# Recognition of a Prevotella helix-turn-helix regulator by an antibody Fv

The target, a helix-turn-helix transcriptional regulator from Prevotella: MSRNENRKQIGKLLSHKREEKGITIEQLAIKTGLSETNLKRIEEGRYNIGVDMLMNIINALETKILLV

The starting Fv: VH: EVQLVQSGAEVKKPGESLKISCKGSGYTFTSHMVSWVRQMPGKGLEWMGFIHAGLDVINYAPSFQGQVTISADKSISTAYLQWSSLKASDTAMYYCARSSRLKGIYTLTSWGQGTLVTVSS VL: DIQMTQSPSSLSASVGDRVTITCRASQSIFDELAWYQQKPGKAPKLLIYAASNLQSGVPSRFSGSGSGTDFTLTISSLQPEDFATYYCQQNKIVPSTFGQGTKVEIK

Computed backbone of the complex, before any changes:
């Protein structure tokens, strides 16, 4: 899987979880300390984020990463 | 008209506590972040952290984490910056500023007049 | 954390001069940069948001440009009221950070 495909896959999972929990882009941006535009880039796979930023978002969504 | 009115100047001694305030008006207080910004004498601006009172979210810059407390009282639309034990190095001008969402970016669009805190022996 | 470096630290200019101030981010901040003006004893005032957008009530002689890491504030024809210190600020991620400031003085 290419680097772009990886970012799109993770971004899609984050977006779906956020929508599932009824959390708006604005609310998640405030909770994570990101701008809305930066968070949209992340959800659309347009920005390569590190593990610490990913976990910041995961924690703000009050969810966990599960490897199956 | 958006206004942020800060409490008056303070002269304190090292070791004393202090709580300064920033009262917002002309907007829905719980819908916007309020940031605190320090400016040491003759120096530039330093972002200290913010509070979003509606979401109960507080963030600190790392150098201020554990050094100050940011809080708010929603019932009177007021944000606070607080020290439990002041140091001489806390001598500075302290501004509060309200963020607006401009093109999806949170920008400090309205500023309080500043509170001068002087800490000396 | 994202470091913001302004250049120059100070400059002297005459009324009518074109003034250029630069700001460099230690990593890409896209267009998520604001410019502020501060006069002695006063709170900062927002001039430019999102790198190039003029805030309401700010004279059109002020403009901003750049994206990524390199940004410029330009004053096309300096006026007496423009002698102040100017700051850039990145708004991409907490902790938000300011440049060290550029003092514009009368020659």

The site runs from a helix carrying Gln27, Ile30 and Lys31, through the Gly33–Ser35 loop, into a helix carrying Glu36, Thr37, Asn38 and Arg41, with Tyr47 nearby. The antibody's heavy chain (HC) surrounds Ile30 and engages Glu36, while its light chain (LC) follows the loop and reaches Arg41 and Tyr47.

Binder residues are marked HC or LC and numbered sequentially along each chain; unmarked residues are the target's. None of these antibodies has been made or assayed, and all structures and outcomes are computed. Each mutant is compared with its parent, the best design up to that point.

## HC His52Tyr and HC Tyr106Leu

After HC His52Tyr and HC Tyr106Leu, the binder is predicted to hold the target far more loosely than the parent does. In the parent, HC His52 rests against Ile30, while HC Tyr106 lies along Ser35 and Glu36 and hydrogen-bonds to the latter. Leucine cannot supply that side-chain bond, but the mutant has no reliable modelled pose, and either substitution could be responsible.

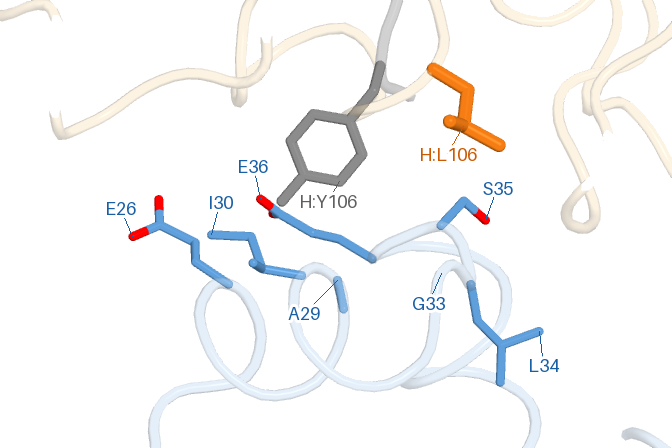
HC Tyr106Leu near Ile30, Ser35 and Glu36, with the old side chain gray, the new one orange and target residues blue. In every panel, a dashed line is a polar contact in that particular model; only those that persist from model to model count as bonds in the text.

## HC Arg101Asn and HC Gly104Lys

Modelled together, HC Arg101Asn and HC Gly104Lys appear to impair binding. Neutral HC Asn101 gives up the salt bridge to Glu36 and only grazes Glu26. HC Lys104 hydrogen-bonds to Thr37, replacing glycine's backbone bonds to Glu36 and Thr37. HC Tyr106 also leaves Glu36, so the pair seems to undo the grip on this carboxylate.

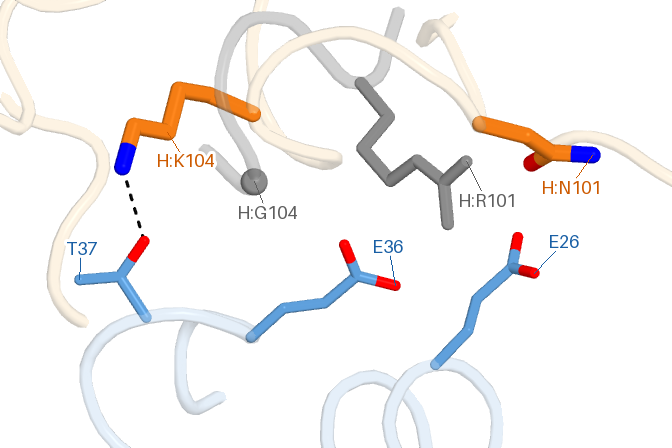
HC Arg101Asn and HC Gly104Lys with Glu26, Glu36 and Thr37.

## HC Gly104Asp and HC Ile105Val

With HC Gly104Asp and HC Ile105Val, predicted binding falls far below the parent's. No dependable pose emerges. Aspartate would bring negative charge near Glu36, where glycine makes backbone bonds, while valine shortens a residue that only brushes Ser35 and Thr37. Repulsion is plausible, but the effects are not separated.

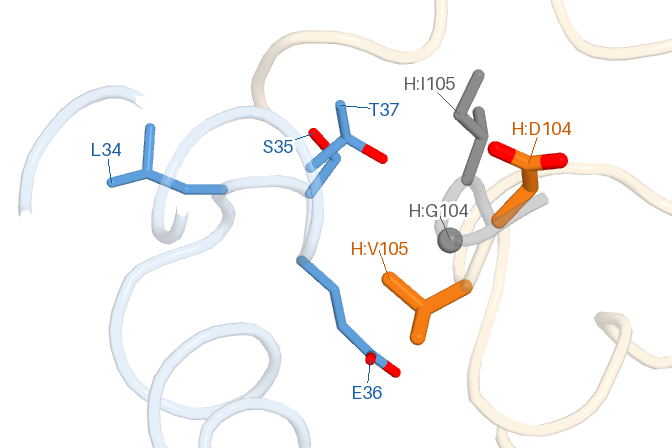
HC Gly104Asp and HC Ile105Val beside Ser35, Glu36 and Thr37.

## HC Leu55Gly and LC Gln27Glu

For the mutant carrying HC Leu55Gly and LC Gln27Glu, modelled binding deteriorates. HC Leu55 covers the target's Gln27 and Ile30, whereas glycine keeps no lasting contact, and HC Phe50 also leaves Ile30. LC residue 27 skims Tyr47 in either form, making lost nonpolar cover the likelier explanation.

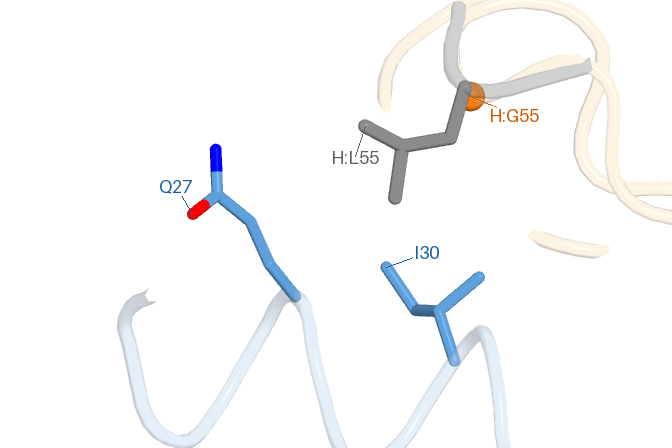
HC Leu55Gly with the target's Gln27 and Ile30.

## LC Glu32Asp and LC Ile93Gln

LC Glu32Asp and LC Ile93Gln likely make a tighter binder than the parent, by prediction. The shorter acid keeps its hydrogen bond to Ser35 and trades the Arg41 salt bridge for a bond to Thr37. LC Gln93 makes only glancing contacts where isoleucine leaned on Leu34, and LC Lys92 exchanges its bond to Tyr47 for one from its backbone to Asn38. The new polar network may fit better. Both substitutions enter the parent.

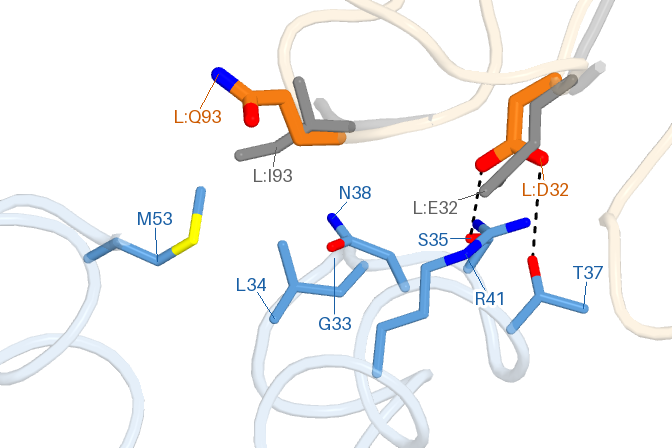
LC Glu32Asp and LC Ile93Gln with Leu34, Ser35, Thr37 and Arg41.

## HC Tyr106Ile

After HC Tyr106Ile, the binder is expected to hold on far more loosely than the parent does. The mutant cannot be placed with confidence. Branched isoleucine offers neither a flat ring to lay against Ser35 and Glu36 nor a hydroxyl for the carboxylate, and either absence could matter.

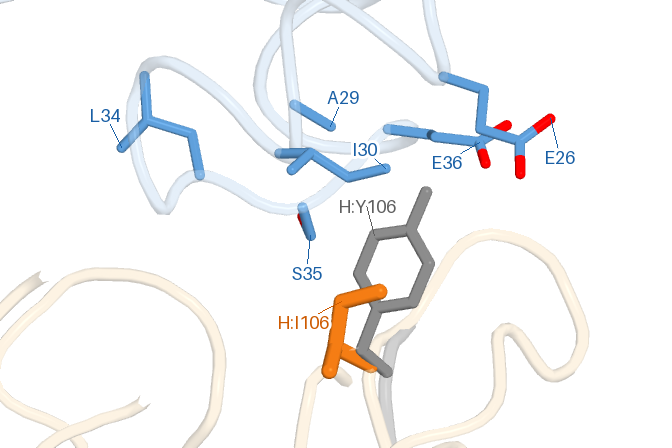
HC Tyr106Ile near Ile30, Ser35 and Glu36.

## HC Asn59Trp

The substitution modelled here, HC Asn59Trp, appears to enhance binding. Asparagine scarcely reaches Ile30, Lys31 and Gly33. Tryptophan spreads over Thr32, Gly33 and Asn56 and hydrogen-bonds to the Lys31 backbone. A broad ring with an NH donor plausibly suits this helix end, and it is carried forward.

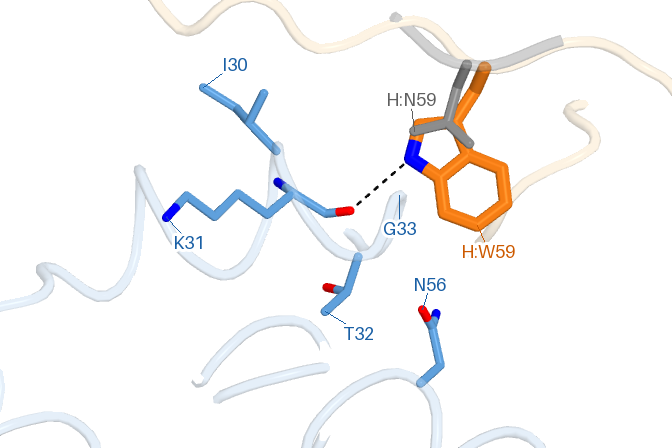
HC Asn59Trp with Lys31, Thr32, Gly33 and Asn56.

## HC His52Phe and LC Lys92Val

With HC His52Phe and LC Lys92Val, predicted binding is down relative to the parent. Phenylalanine meets Ile30 as histidine does. LC Val92 retains the backbone bond to Ser35 but loses the bond to Asn38 and the contact with Tyr47. LC Gln27 and LC Gln93 gain bonds to Tyr47, apparently without compensating, and neither substitution can be singled out.

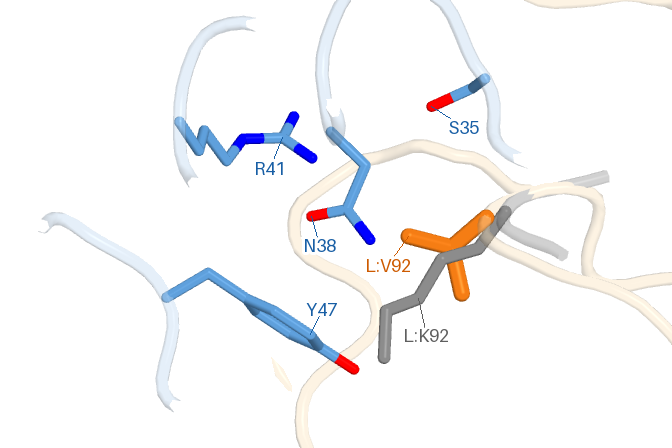
LC Lys92Val with Ser35, Asn38, Arg41 and Tyr47.

## HC Leu55Tyr and LC Lys92Asn

With HC Leu55Tyr and LC Lys92Asn, modelled binding persists essentially unchanged. Tyrosine preserves the cover over the target's Gln27 and Ile30. LC Asn92 adds a hydrogen bond to Asn38 but no longer lies against Tyr47, and HC Gly104 loses its bond to Thr37. Gains and losses may cancel, and the parent stands.

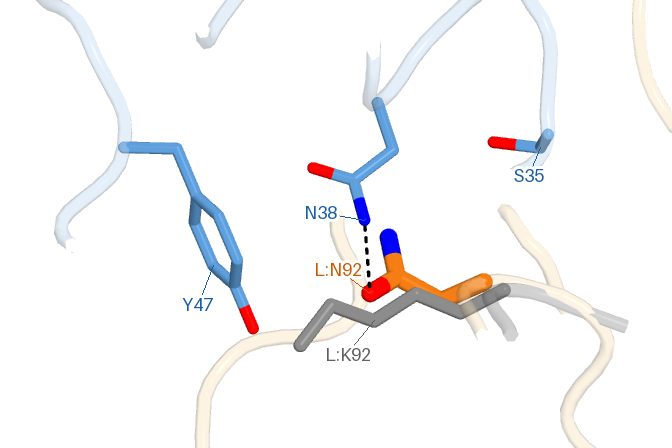
LC Lys92Asn with Ser35, Asn38 and Tyr47.

## LC Lys92Leu and LC Val94Ala

LC Lys92Leu and LC Val94Ala are predicted to make a tighter binder than the parent. Both positions keep their backbone bonds, to Ser35 and Gly33 respectively. Leucine lies against Asn38 and Tyr47 without lysine's positive charge, which may help near Arg41. LC Asp32 gains a salt bridge to Arg41 and HC Phe50 returns to Ile30, although HC Trp59 leaves Asn56. The credit belongs to the pair, and both are retained.

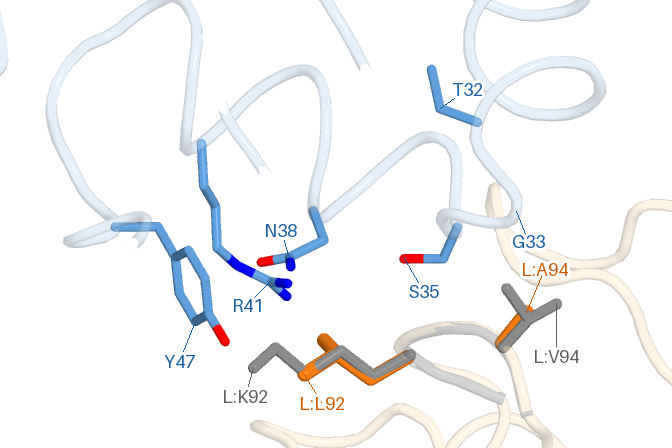
LC Lys92Leu and LC Val94Ala with Gly33, Ser35, Asn38 and Tyr47.

## HC Trp59Asn

After the reversion HC Trp59Asn, the binder is predicted to hold on about as tightly as the parent does. The Lys31 bond and Thr32 contact disappear, and Gly33 is only grazed. Tryptophan's earlier advantage may depend on context, since it no longer reaches Asn56 in this parent. HC Trp59 stays.

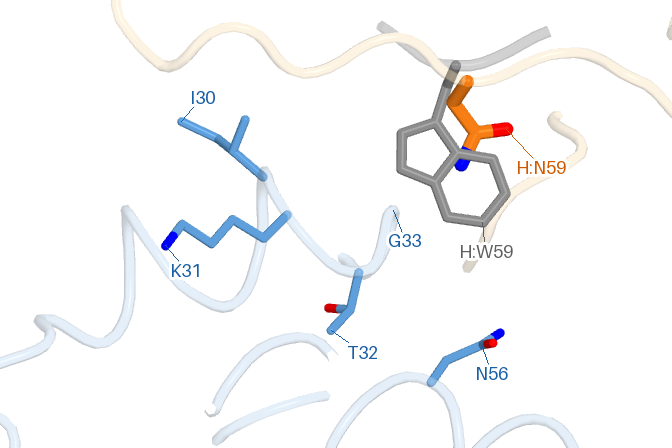
HC Trp59Asn with Lys31, Thr32, Gly33 and Asn56.

## HC Gly104Ala and LC Asp32Glu

In the model, HC Gly104Ala with LC Asp32Glu appears to impair binding severely. LC Glu32 still bonds to Ser35 and Arg41, though it now merely rests on Thr37. HC Ala104 loses both backbone bonds, and HC Arg101 loses its salt bridge to Glu36. Even a methyl group may disturb this loop, but the substitution is not tested alone.

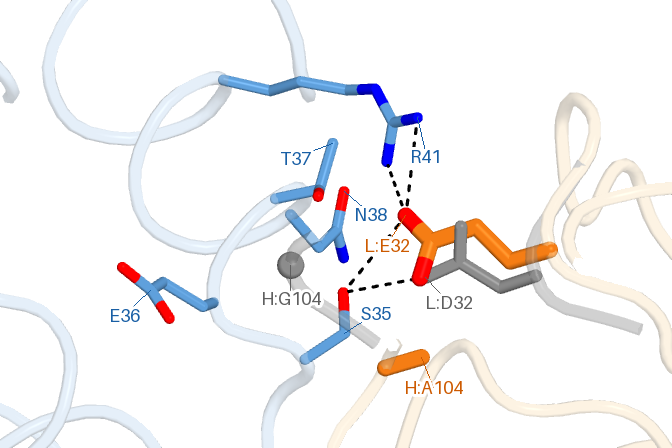
HC Gly104Ala and LC Asp32Glu with Ser35, Glu36, Thr37 and Arg41.

## HC Trp59Asn and HC Arg101Ser

With HC Trp59Asn and HC Arg101Ser, predicted binding drops far below the parent's. HC Asn59 again only brushes Gly33. Serine cannot form the salt bridge to Glu36, and both HC Gly104 backbone bonds disappear. Since the reversion alone is neutral, suspicion falls on the loss of arginine.

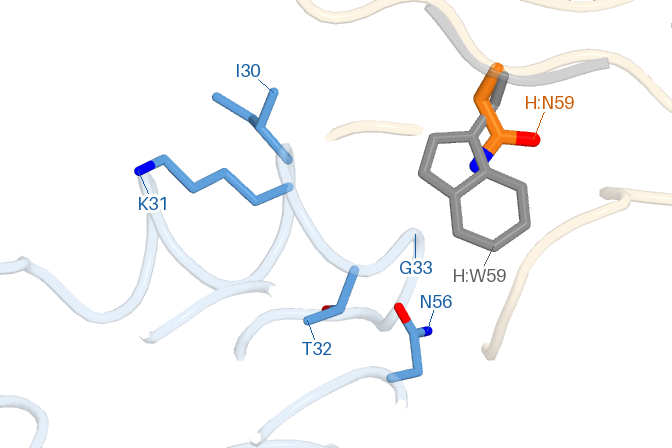
HC Trp59Asn near Lys31, Thr32 and Gly33.

## HC Arg101Ser

For HC Arg101Ser alone, modelled binding deteriorates sharply. Serine hardly reaches Glu36, and the hydrogen bonds from HC Gly104 and HC Tyr106 to that residue also vanish. The loop instead meets Ala29, Ile30 and Gly33. Arginine's long, charged side chain therefore seems to position the whole of CDR-H3.

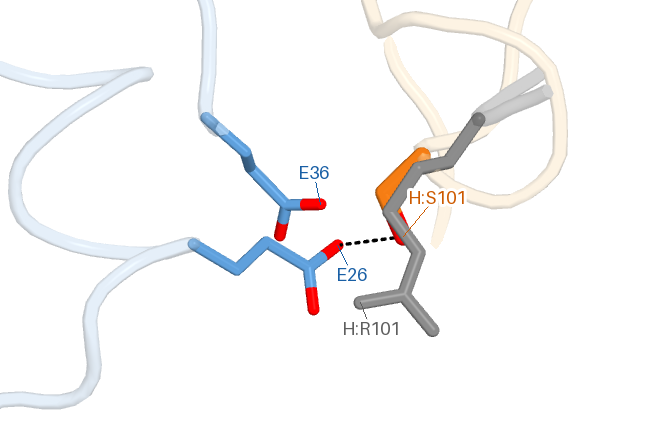
HC Arg101Ser with Glu26 and Glu36.

## LC Asn91Leu

LC Asn91Leu is predicted to make the binder neither tighter nor looser than the parent. Both side chains make only marginal contact with Ser35, which probably explains why polarity matters little here. HC Phe50 slips off Ile30 without evident cost. The substitution is not retained.

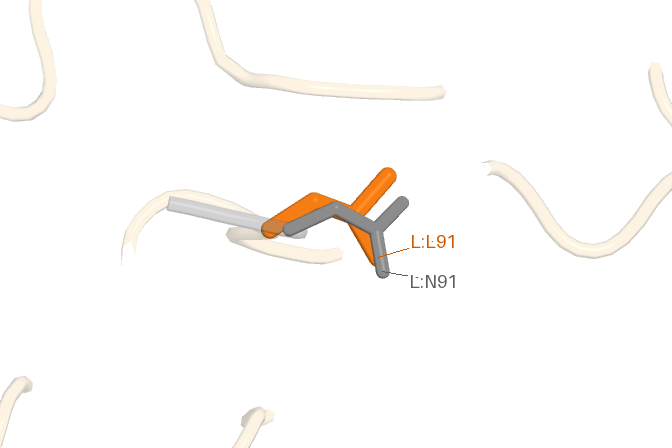
LC Asn91Leu, with no target residue near enough to draw.

## HC Tyr106Met

After HC Tyr106Met, the binder is expected to hold on far more loosely than the parent does. Tyrosine spans Ile30, Ser35 and Glu36 and hydrogen-bonds to the last. Methionine makes no persistent contact, and the HC Gly104 bond to Thr37 is lost. As with isoleucine, nonpolar bulk seems an inadequate substitute.

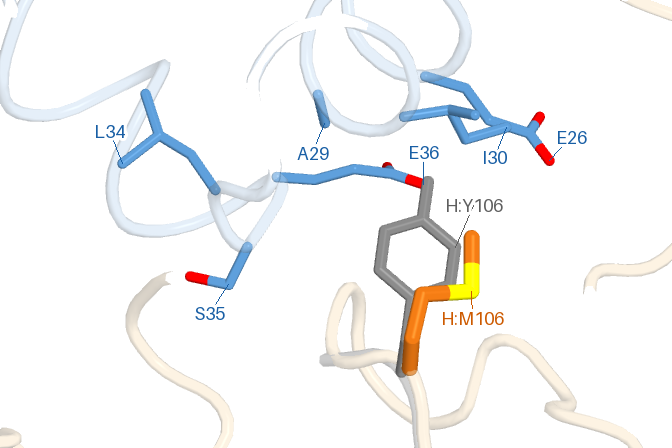
HC Tyr106Met near Ile30, Ser35 and Glu36.

## HC Met33Pro and HC Ile105Leu

Modelled as a pair, HC Met33Pro and HC Ile105Leu appear to impair binding greatly. Proline still meets Ile30, leucine settles against Thr37, which isoleucine only skims, and HC Tyr106 leaves Ser35. These modest contact changes do not explain so large a decline.

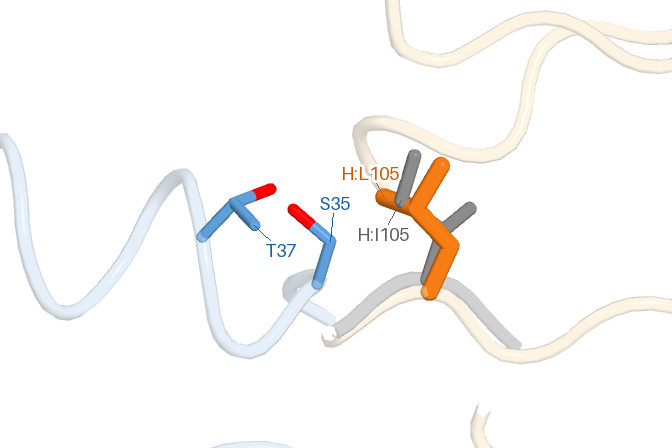
HC Ile105Leu with Ser35 and Thr37.

## HC Ile105Leu

With HC Ile105Leu alone, predicted binding is far below the parent's. Leucine here lies against Ala29, Ile30 and Glu36, while HC Gly104 loses both backbone bonds and HC Tyr106 leaves Ser35. Isoleucine, despite its slight contact, may help shape the loop, and leucine suffices to account for the preceding result.

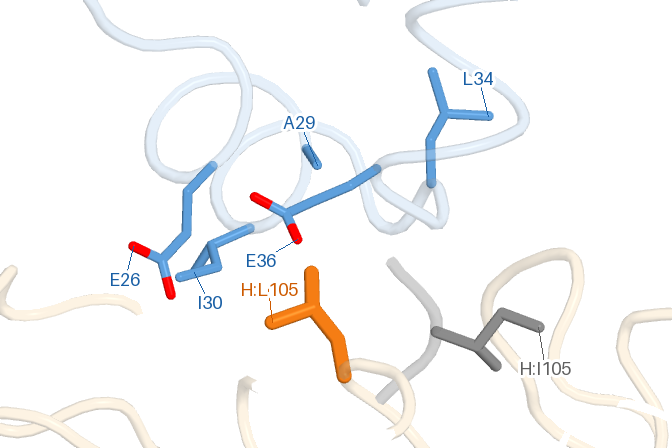
HC Ile105Leu near Ala29, Ile30 and Glu36, with the old binder superimposed on the new pose.

## What the target asks of a binder

The best design combines HC Asn59Trp with LC Glu32Asp, LC Lys92Leu, LC Ile93Gln and LC Val94Ala. It is predicted to bind far better than the starting Fv, with a confidently modelled interface.

Its sequence: VH: EVQLVQSGAEVKKPGESLKISCKGSGYTFTSHMVSWVRQMPGKGLEWMGFIHAGLDVIWYAPSFQGQVTISADKSISTAYLQWSSLKASDTAMYYCARSSRLKGIYTLTSWGQGTLVTVSS VL: DIQMTQSPSSLSASVGDRVTITCRASQSIFDDLAWYQQKPGKAPKLLIYAASNLQSGVPSRFSGSGSGTDFTLTISSLQPEDFATYYCQQNLQAPSTFGQGTKVEIK

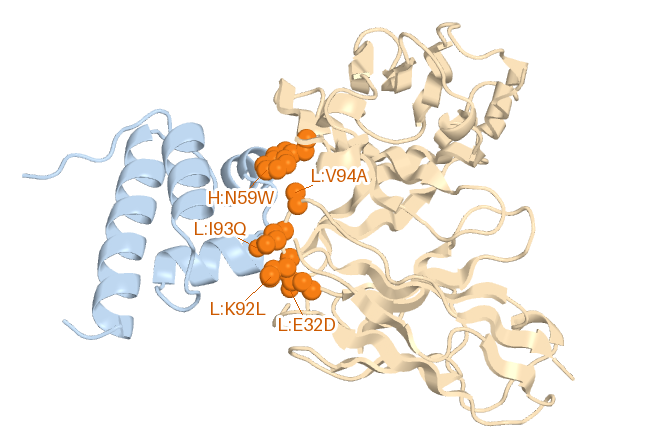
The final complex, with the target pale blue, the binder pale orange and side chains that differ from the start as orange spheres.

The predictions favor an intact CDR-H3 around Glu36: HC Arg101 for the salt bridge, HC Gly104 for backbone bonds, HC Ile105 apparently for loop shape, and HC Tyr106 for its ring and hydroxyl. Every mutant altering these residues fares worse, although glycine is replaced only alongside other substitutions.

Around Ile30, they favor cover from HC Met33, Phe50, His52, Leu55 and Val57, with tyrosine seemingly tolerated at HC 55. Tryptophan at HC 59 helps in one context and is dispensable in another.

In the light chain, the favored arrangement, reached through paired substitutions, has a short acid at LC 32 facing Ser35, Thr37 and Arg41, leucine at LC 92 against Asn38 and Tyr47, glutamine at LC 93 and alanine at LC 94. Backbone bonds from LC 92 and LC 94 fasten the target's loop.

The predictions argue against removing the charge at HC 101, adding a side chain at HC 104, making even a conservative swap at HC 105, putting an aliphatic residue at HC 106, or stripping the cover from Ile30.